The target is a ribbon-helix-helix protein (CopG domain-containing) from Oceanospirillaceae, possibly a single domain of it.

Target sequence: MLNKSQSISVRLSAEDYDYLMHIEQNGAVTQSEKVRELIRMTREQIGTQSFTRAYLCASDAVAPYRALSKDIPDTRSDIVDGILDFIDEAAAAVQATEKNDQFVSQLEQRLLPVSENLLARLLPSFLQSQTAQLANAENITPRAERIRHLIAQLQTPIRKE

Starting minibinder sequence: GFEEIRRERKRELQQAAEELIRELLSILERFLDDLENGVDVDEAFARFLRRFFRAILRFALRLHRIFSKYDERFEEEEEAENNN

Co-folded model of the target and the binder:
């Protein structure tokens, strides 16, 4: 059953009415469309403020870890930085997501691009791409050697049709 | 006070971050172990992705609980100050 509409009736001052009737964003023409557009804009503003606040709270919490990386030259790690950047963005995504019946689905949608960015930072570093910055390559070198060895074994021609 | 609530939230966020870092590094190591143990590359990567996204969702839900908890405590502290 698709019974989702509700209606309200309000009395507006002439000033507020004139303001409402000037709303044209997203092709709003009728009074109802203009009210819905105003509500949408307000919700977007609130979501943006929550996003920024949560981003900054997470960033403040992880700031000591970022500072350690900056204080010691050549100790930057794309793995660590990638995870720290993800933490900031995940906090923002959680707080920007409306708490309703679709919360998990909407959070998933927001997290997918953030997670893709994290993977793009992690996999090259784990595989020791030339563009990856590691604090100490020896933390990865034995793992990279094992992967290279396994890839070489898999490329040995044993495939037959 | 508000400052103490903010400090406690910061500590919980730091703990969550440290646990996520450890968990993600463990998941990467399991991916390498699967490859070394002869798991097919496509299957090993599928296991890695499933573990990775499960950890991501668990972390996001933990963040939700942390922010909800401290948002409630801020509201309680604000009400207490307004009643004085």
């Amino acid at each position: 059953m698709l019974n989702k509409s509700q209606s309200i009736s309000v009395r507006l001052s002439a000033e507020d009415y004139d303001y409402l009737m000037h709303i044209e964003q997203n092709g709003a023409v009728t009074q109802s469309e203009k009210v819905r557009e105003l509500i949408r804009m307000t919700r977007e503003q609130i979501g943006t403020q929550s996003f920024t606040r949560a981003y900054l709270c997470a960033s403040d919490a992880v700031a000591p870890y970022r500072a350690l990386s900056k204080d010691i030259p050549d100790t930057r790690s794309d793995i660590v930085d990638g995870i720290l950047d993800f933490i900031d963005e995940a906090a923002a995504a959680v707080q920007a997501t409306e708490k309703n019946d679709q919360f998990v689905s909407q959070l998933e949608q927001r997290l997918l691009p953030v997670s893709e960015n994290l993977l793009a930072r992690l996999l090259p570093s784990f595989l020791q791409s030339q563009t990856a910055q590691l604090a100490n390559a020896e933390n990865i070198t034995p793992r990279a050697e094992r992967i290279r060895h396994l890839i070489a074994q898999l490329q040995t021609p044993i495939r037959k049709e | 006070g508000f400052e103490e609530i903010r400090r406690e939230r910061k500590r919980e966020l730091q703990q969550a971050a440290e646990e996520l870092i450890r968990e993600l590094l463990s998941i990467l190591e399991r991916f390498l172990d699967d490859l070394e143990n002869g798991v097919d590359v496509d299957e090993a990567f599928a296991r890695f992705l499933r573990r990775f996204f499960r950890a991501i969702l668990r972390f996001a839900l933990r963040l939700h609980r942390i922010f909800s908890k401290y948002d409630e405590r801020f509201e309680e502290e604000e009400e207490a100050e307004n009643n004085n």

All structures and binding outcomes here were predicted by computer, and none was measured.

The first step, L25F in the binder's first helix, was strongly favored by the calculation. The leucine had only grazed target I79, whereas the phenylalanine packed against target I79, V80 and I140. The larger ring probably reached a hydrophobic patch that leucine had left mostly uncovered. This design became the baseline.

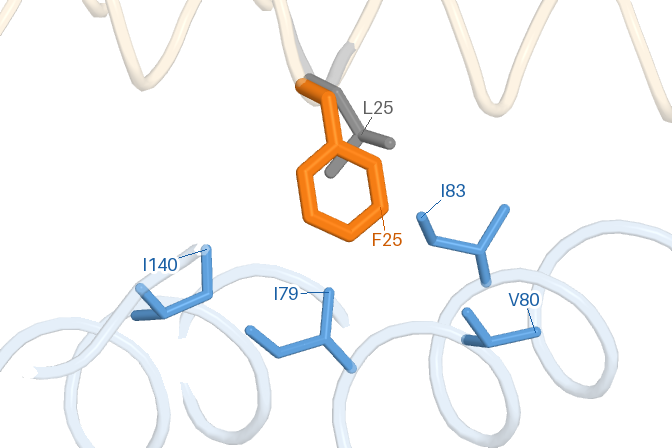
L25F beside target I79, V80, I83 and I140, with the old side chain in gray, the new one in orange and the target's residues in blue. Throughout, dashed lines are the polar contacts of just the one model drawn; the discussion ignores those that don't recur across predictions.

Next, Q14E/I21V/F25V, all in the first helix, scored far below the baseline and had no reliable modelled pose. Binder Q14 had rested on target A61 and hydrogen-bonded to its backbone, I21 had packed on target I83, and F25 had covered the patch just gained. Glutamate lacks glutamine's hydrogen-bond donor, and both valines shortened a hydrophobic side chain. Any of these could have contributed, and none was kept.

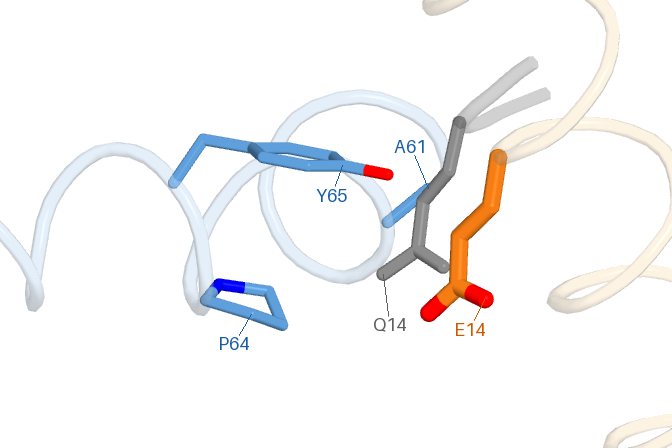
Q14E with target A61, P64 and Y65.

H64L, in the binder's second helix, was heavily disfavored. Histidine had lain against target K99 and F103, while leucine kept F103 and exchanged K99 for V94. Elsewhere, binder D33 lost its salt bridge to target R143, and binder L35 and F53 lost contact with target I147 and S115, respectively. A position beside a lysine may need a polar group, though the distant losses suggested that the effect was not purely local.

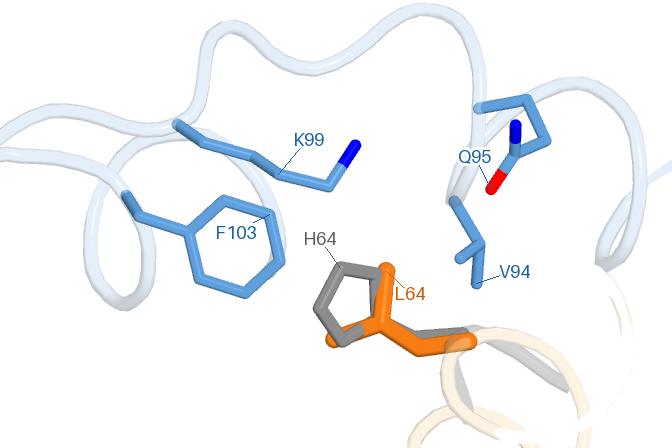
H64L among target V94, Q95, K99 and F103.

D33L/F53L/F59L also fell far below the baseline, and the binder could not be placed with confidence. D33L removed the charge that had paired with target R143. In the second helix, F53 had packed on target S115 and L119, and F59 on target F86, I87 and A90. Leucine offers less surface than a phenyl ring, but the cost of losing the rings could not be separated from that of losing the charge.

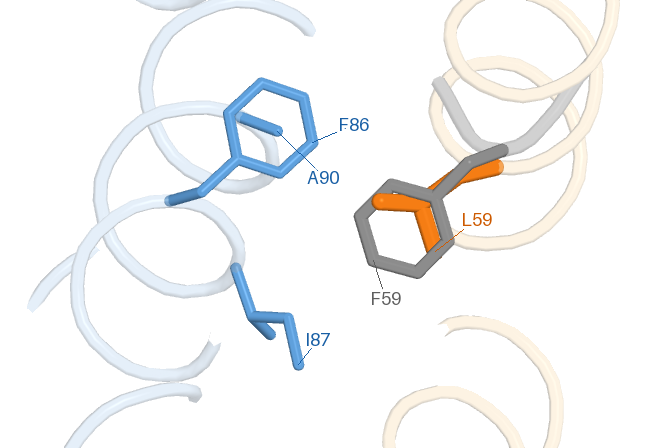
F59L with target F86, I87 and A90.

The calculation strongly disfavored I56R, for which it found no dependable pose. The isoleucine, in the binder's second helix, had packed against target F86. Arginine probably brought a long, charged side chain into a place suited to a compact hydrophobic one, and burying a charge without a partner is costly.

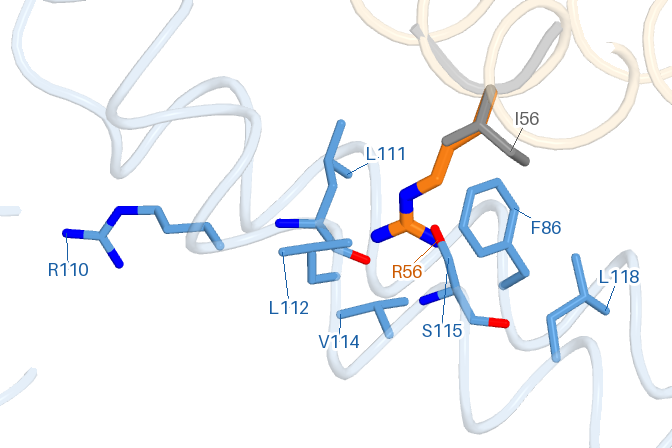
I56R laid onto the earlier design's pose, with target F86, R110, L111, L112, V114, S115 and L118.

F48V, in the same helix, scored far lower than the baseline and left the binding pose uncertain. The phenylalanine had spanned target L119 and L123. Valine is also hydrophobic but much shorter, so the result suggested that reach and shape mattered here as well as polarity.

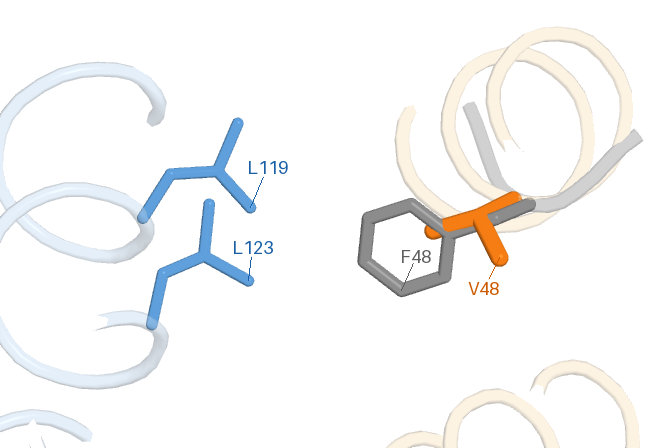
F48V beside target L119 and L123.

F67H was disfavored by a wide margin, with no trustworthy model of the complex. Further along the binder's second helix, F67 had sat against target A54, A91 and Q95. Small alanines leave room for a bulky neighbor to lie close to a helix. Histidine kept a flat ring, but a smaller and more polar one, which was probably a poor match for their methyl groups.

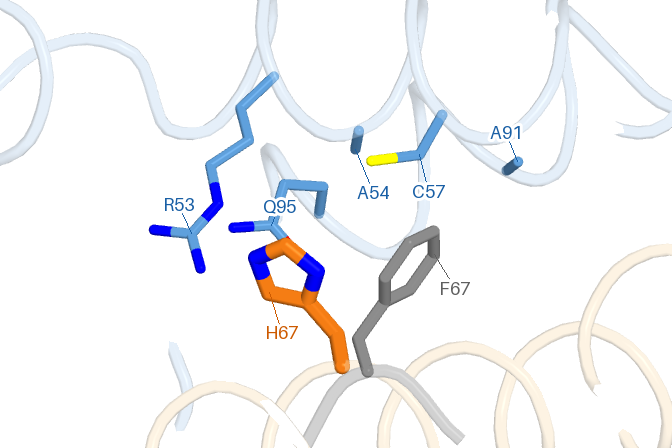
F67H with target R53, A54, C57, A91 and Q95.

R9V, early in the binder's first helix, came out far below the baseline, again without a reliable pose. The arginine had packed against target C57, and that modest contact did not readily explain so large a drop. Valine's short reach or its weaker tendency to form helices may have played a part.

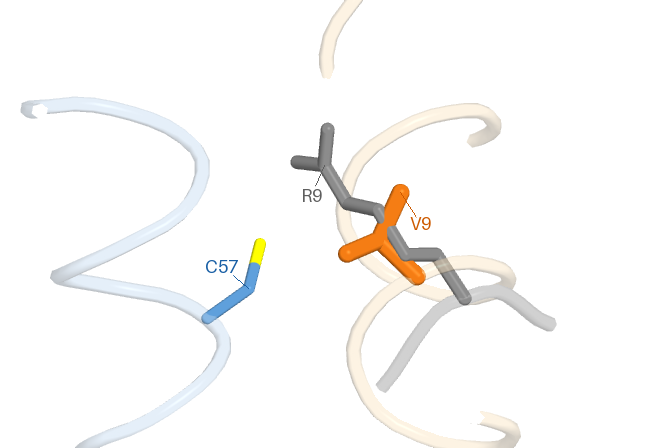
R9V next to target C57.

L49Q was sharply disfavored too, and its placement on the target was unresolved. This leucine in the binder's second helix had made only a glancing contact with target L119, so the interface gave little explanation. One possibility was that a polar amide disturbed hydrophobic packing within the binder itself.

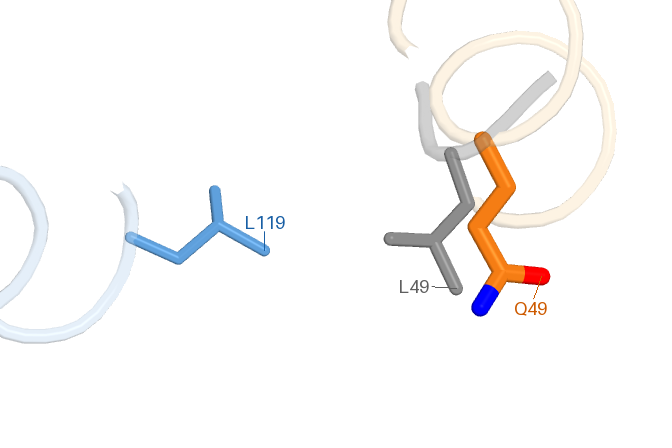
L49Q near target L119.

L24I, in the first helix, scored above the baseline. Both side chains packed on target I83, and the new contacts appeared in the binder's other helix, where L57 met target E108 and A60 met target L111. Isoleucine has the same size as leucine but branches closer to the backbone, which may have adjusted how the helices sat on the target. The replacement joined L25F in the baseline.

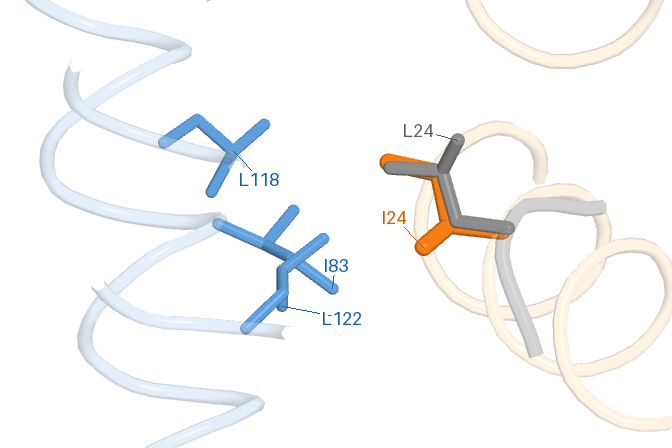
L24I with target I83, L118 and L122.

Q14V/L35F/L63F was strongly disfavored and yielded no convincing pose. Valine could not make binder Q14's side-chain hydrogen bond to the backbone of target A61. Binder L35 had packed on target I147, and L63 on target A90 and A91, where larger rings may have crowded surfaces that already fitted. The step did not show which replacement was responsible.

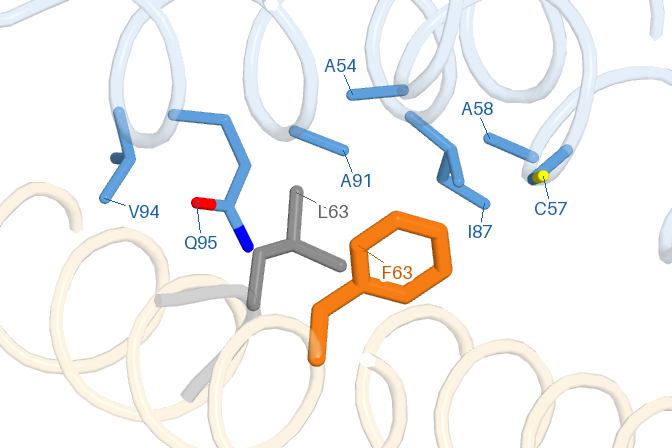
L63F among target A54, C57, A58, I87, A91, V94 and Q95.

The calculation favored L32R/L57W/H64N over the baseline. In the binder's first helix, R32 retained the leucine's contact with target F126 but gave up R143 and I147. In the second, W57 kept target V104 and E108 and extended to L107 and L111, as suits a broad indole ring on a largely hydrophobic surface. N64 stayed against target V94 and F103 and formed a hydrogen bond to K99, which the histidine had simply packed against. Together with the earlier result for leucine, this was consistent with a need for a polar group at position 64.

Other contacts shifted as well. Binder F25, L28 and F31 gained target R76, I79 and L123, respectively, while binder L13, F59 and A60 lost target C57, A90 and L111. The tryptophan's wider coverage and the asparagine's hydrogen bond were both plausible benefits, but no replacement was tested alone. All three were carried forward.

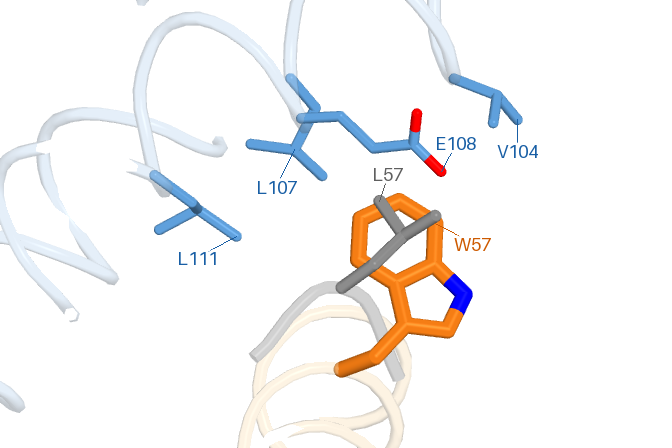
L57W against target V104, L107, E108 and L111.

F67V scored far below this new baseline, and no pose could be trusted. It removed the binder's ring from target A54, A91 and Q95. Valine was nonpolar yet fared poorly, as histidine had, which suggested that the site needed both bulk and hydrophobicity.

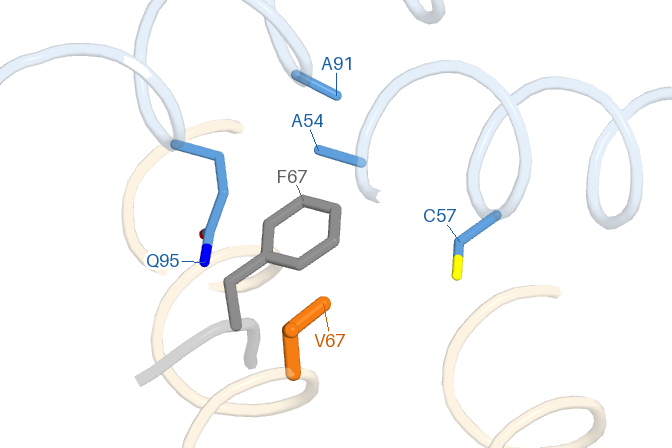
F67V with target A54, C57, A91 and Q95.

F48I/F59I/F67Y, all in the second helix, was heavily disfavored and gave no dependable binding arrangement. The isoleucines replaced rings that had packed on target L119 and L123 and on target F86 and I87. Tyrosine preserved the ring at binder position 67 but added a hydroxyl near the target's alanines. The outcome agreed with the earlier sensitivity of positions 48 and 67, without proving that tyrosine alone was harmful.

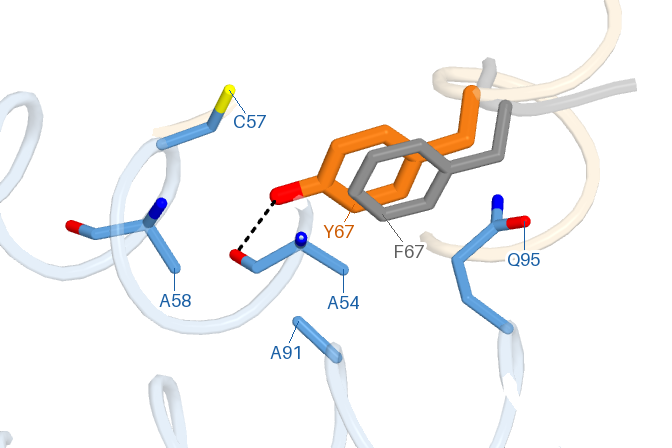
F67Y beside target A54, C57, A58, A91 and Q95.

E18D/L20E/D71E scored below the baseline, and the modelled pose shifted. In the binder's first helix, the shorter D18 kept the hydrogen bond to target Y65 but no longer packed against it. L20 had covered target I83, F86 and I87, whereas E20 touched only F86. In the second helix, E71 preserved the aspartate's hydrogen bond to target Q95.

Binder L13, A17 and F25 picked up target C57, I87 and I83, respectively, while binder R9, Q14 and F25 lost contacts with target C57, Y65 and R76. Placing a carboxylate on a hydrophobic patch at position 20 was a likely cost, though it was not isolated. The baseline stayed as it was.

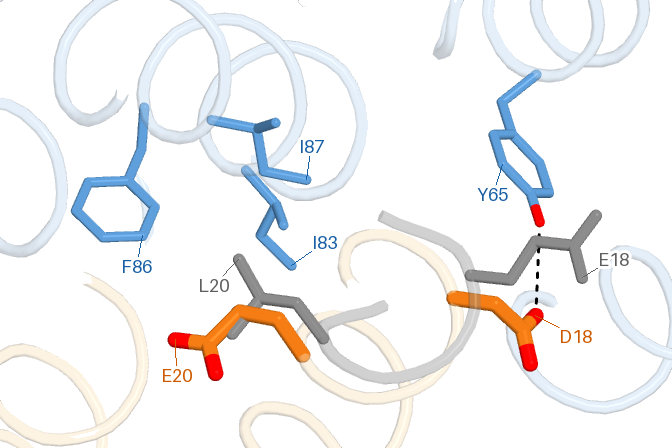
L20E and E18D with target Y65, I83, F86 and I87.

L35V/F52W/F67L was disfavored by a large margin, also with a shifted pose. Binder L35 had packed on target R143 and made a backbone hydrogen bond to it, but V35 held no consistent contact. W52 kept the phenylalanine's packing on target L118 and L119, reached L122 and hydrogen-bonded to S115. L67 retained target A91 but lost A54 and Q95. Binder A60 regained target L111, while F25 lost target R76 and F31 lost target L123 and I147. Whatever the tryptophan added, it apparently did not offset the losses around the interface, and the replacements were dropped.

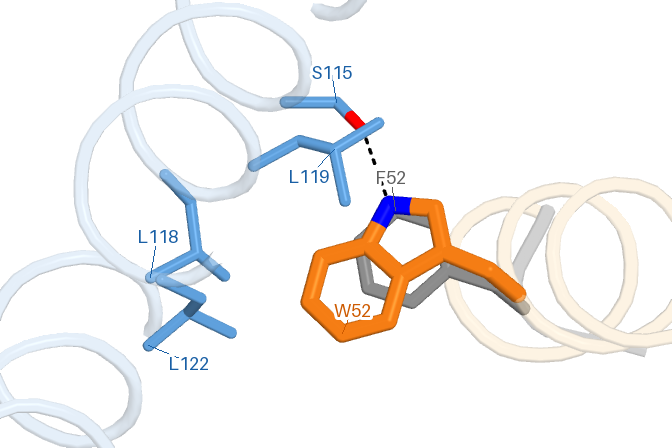
F52W with target S115, L118, L119 and L122.

The best design overall therefore carried L24I/L25F/L32R/L57W/H64N. It scored far above the starting binder, and its interface was predicted with confidence.

Final sequence: GFEEIRRERKRELQQAAEELIREIFSILERFRDDLENGVDVDEAFARFLRRFFRAIWRFALRLNRIFSKYDERFEEEEEAENNN

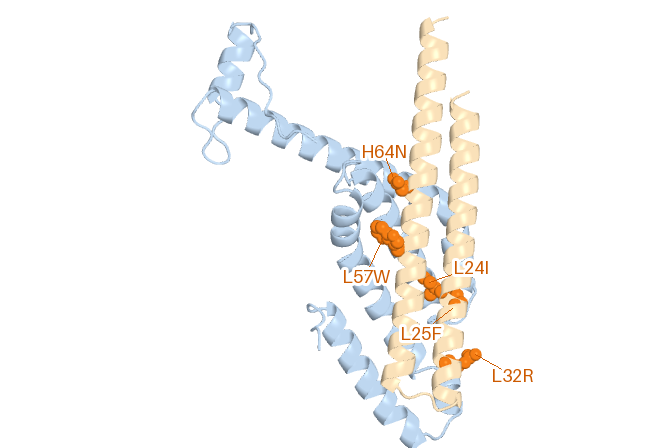
The whole final complex, with the target in pale blue, the binder in pale orange and the side chains that differ from the start as orange spheres.

For this target, the predictions favored broad hydrophobic coverage by both binder helices. The clearest support, from single replacements, was for phenylalanine at binder position 25 against target I79 and V80, at 48 against target L119 and L123, and at 67 against target A54 and A91. Isoleucine suited binder positions 24 and 56, facing target I83 and F86, and R9 and L49 were worth keeping for less evident reasons. Binder L20, F52, F53, W57, F59 and L63 extended the hydrophobic face, though they were varied only in combination.

The favored design also kept polar partners for the target's polar groups, with binder K10 at target D60, Q14 at the backbone of A61, E18 at Y65, D42 at R146, N64 at K99 and D71 at Q95. The predictions argued against shrinking the large aromatic side chains, putting charged or polar groups on the hydrophobic face, and placing leucine at binder position 64 beside target K99.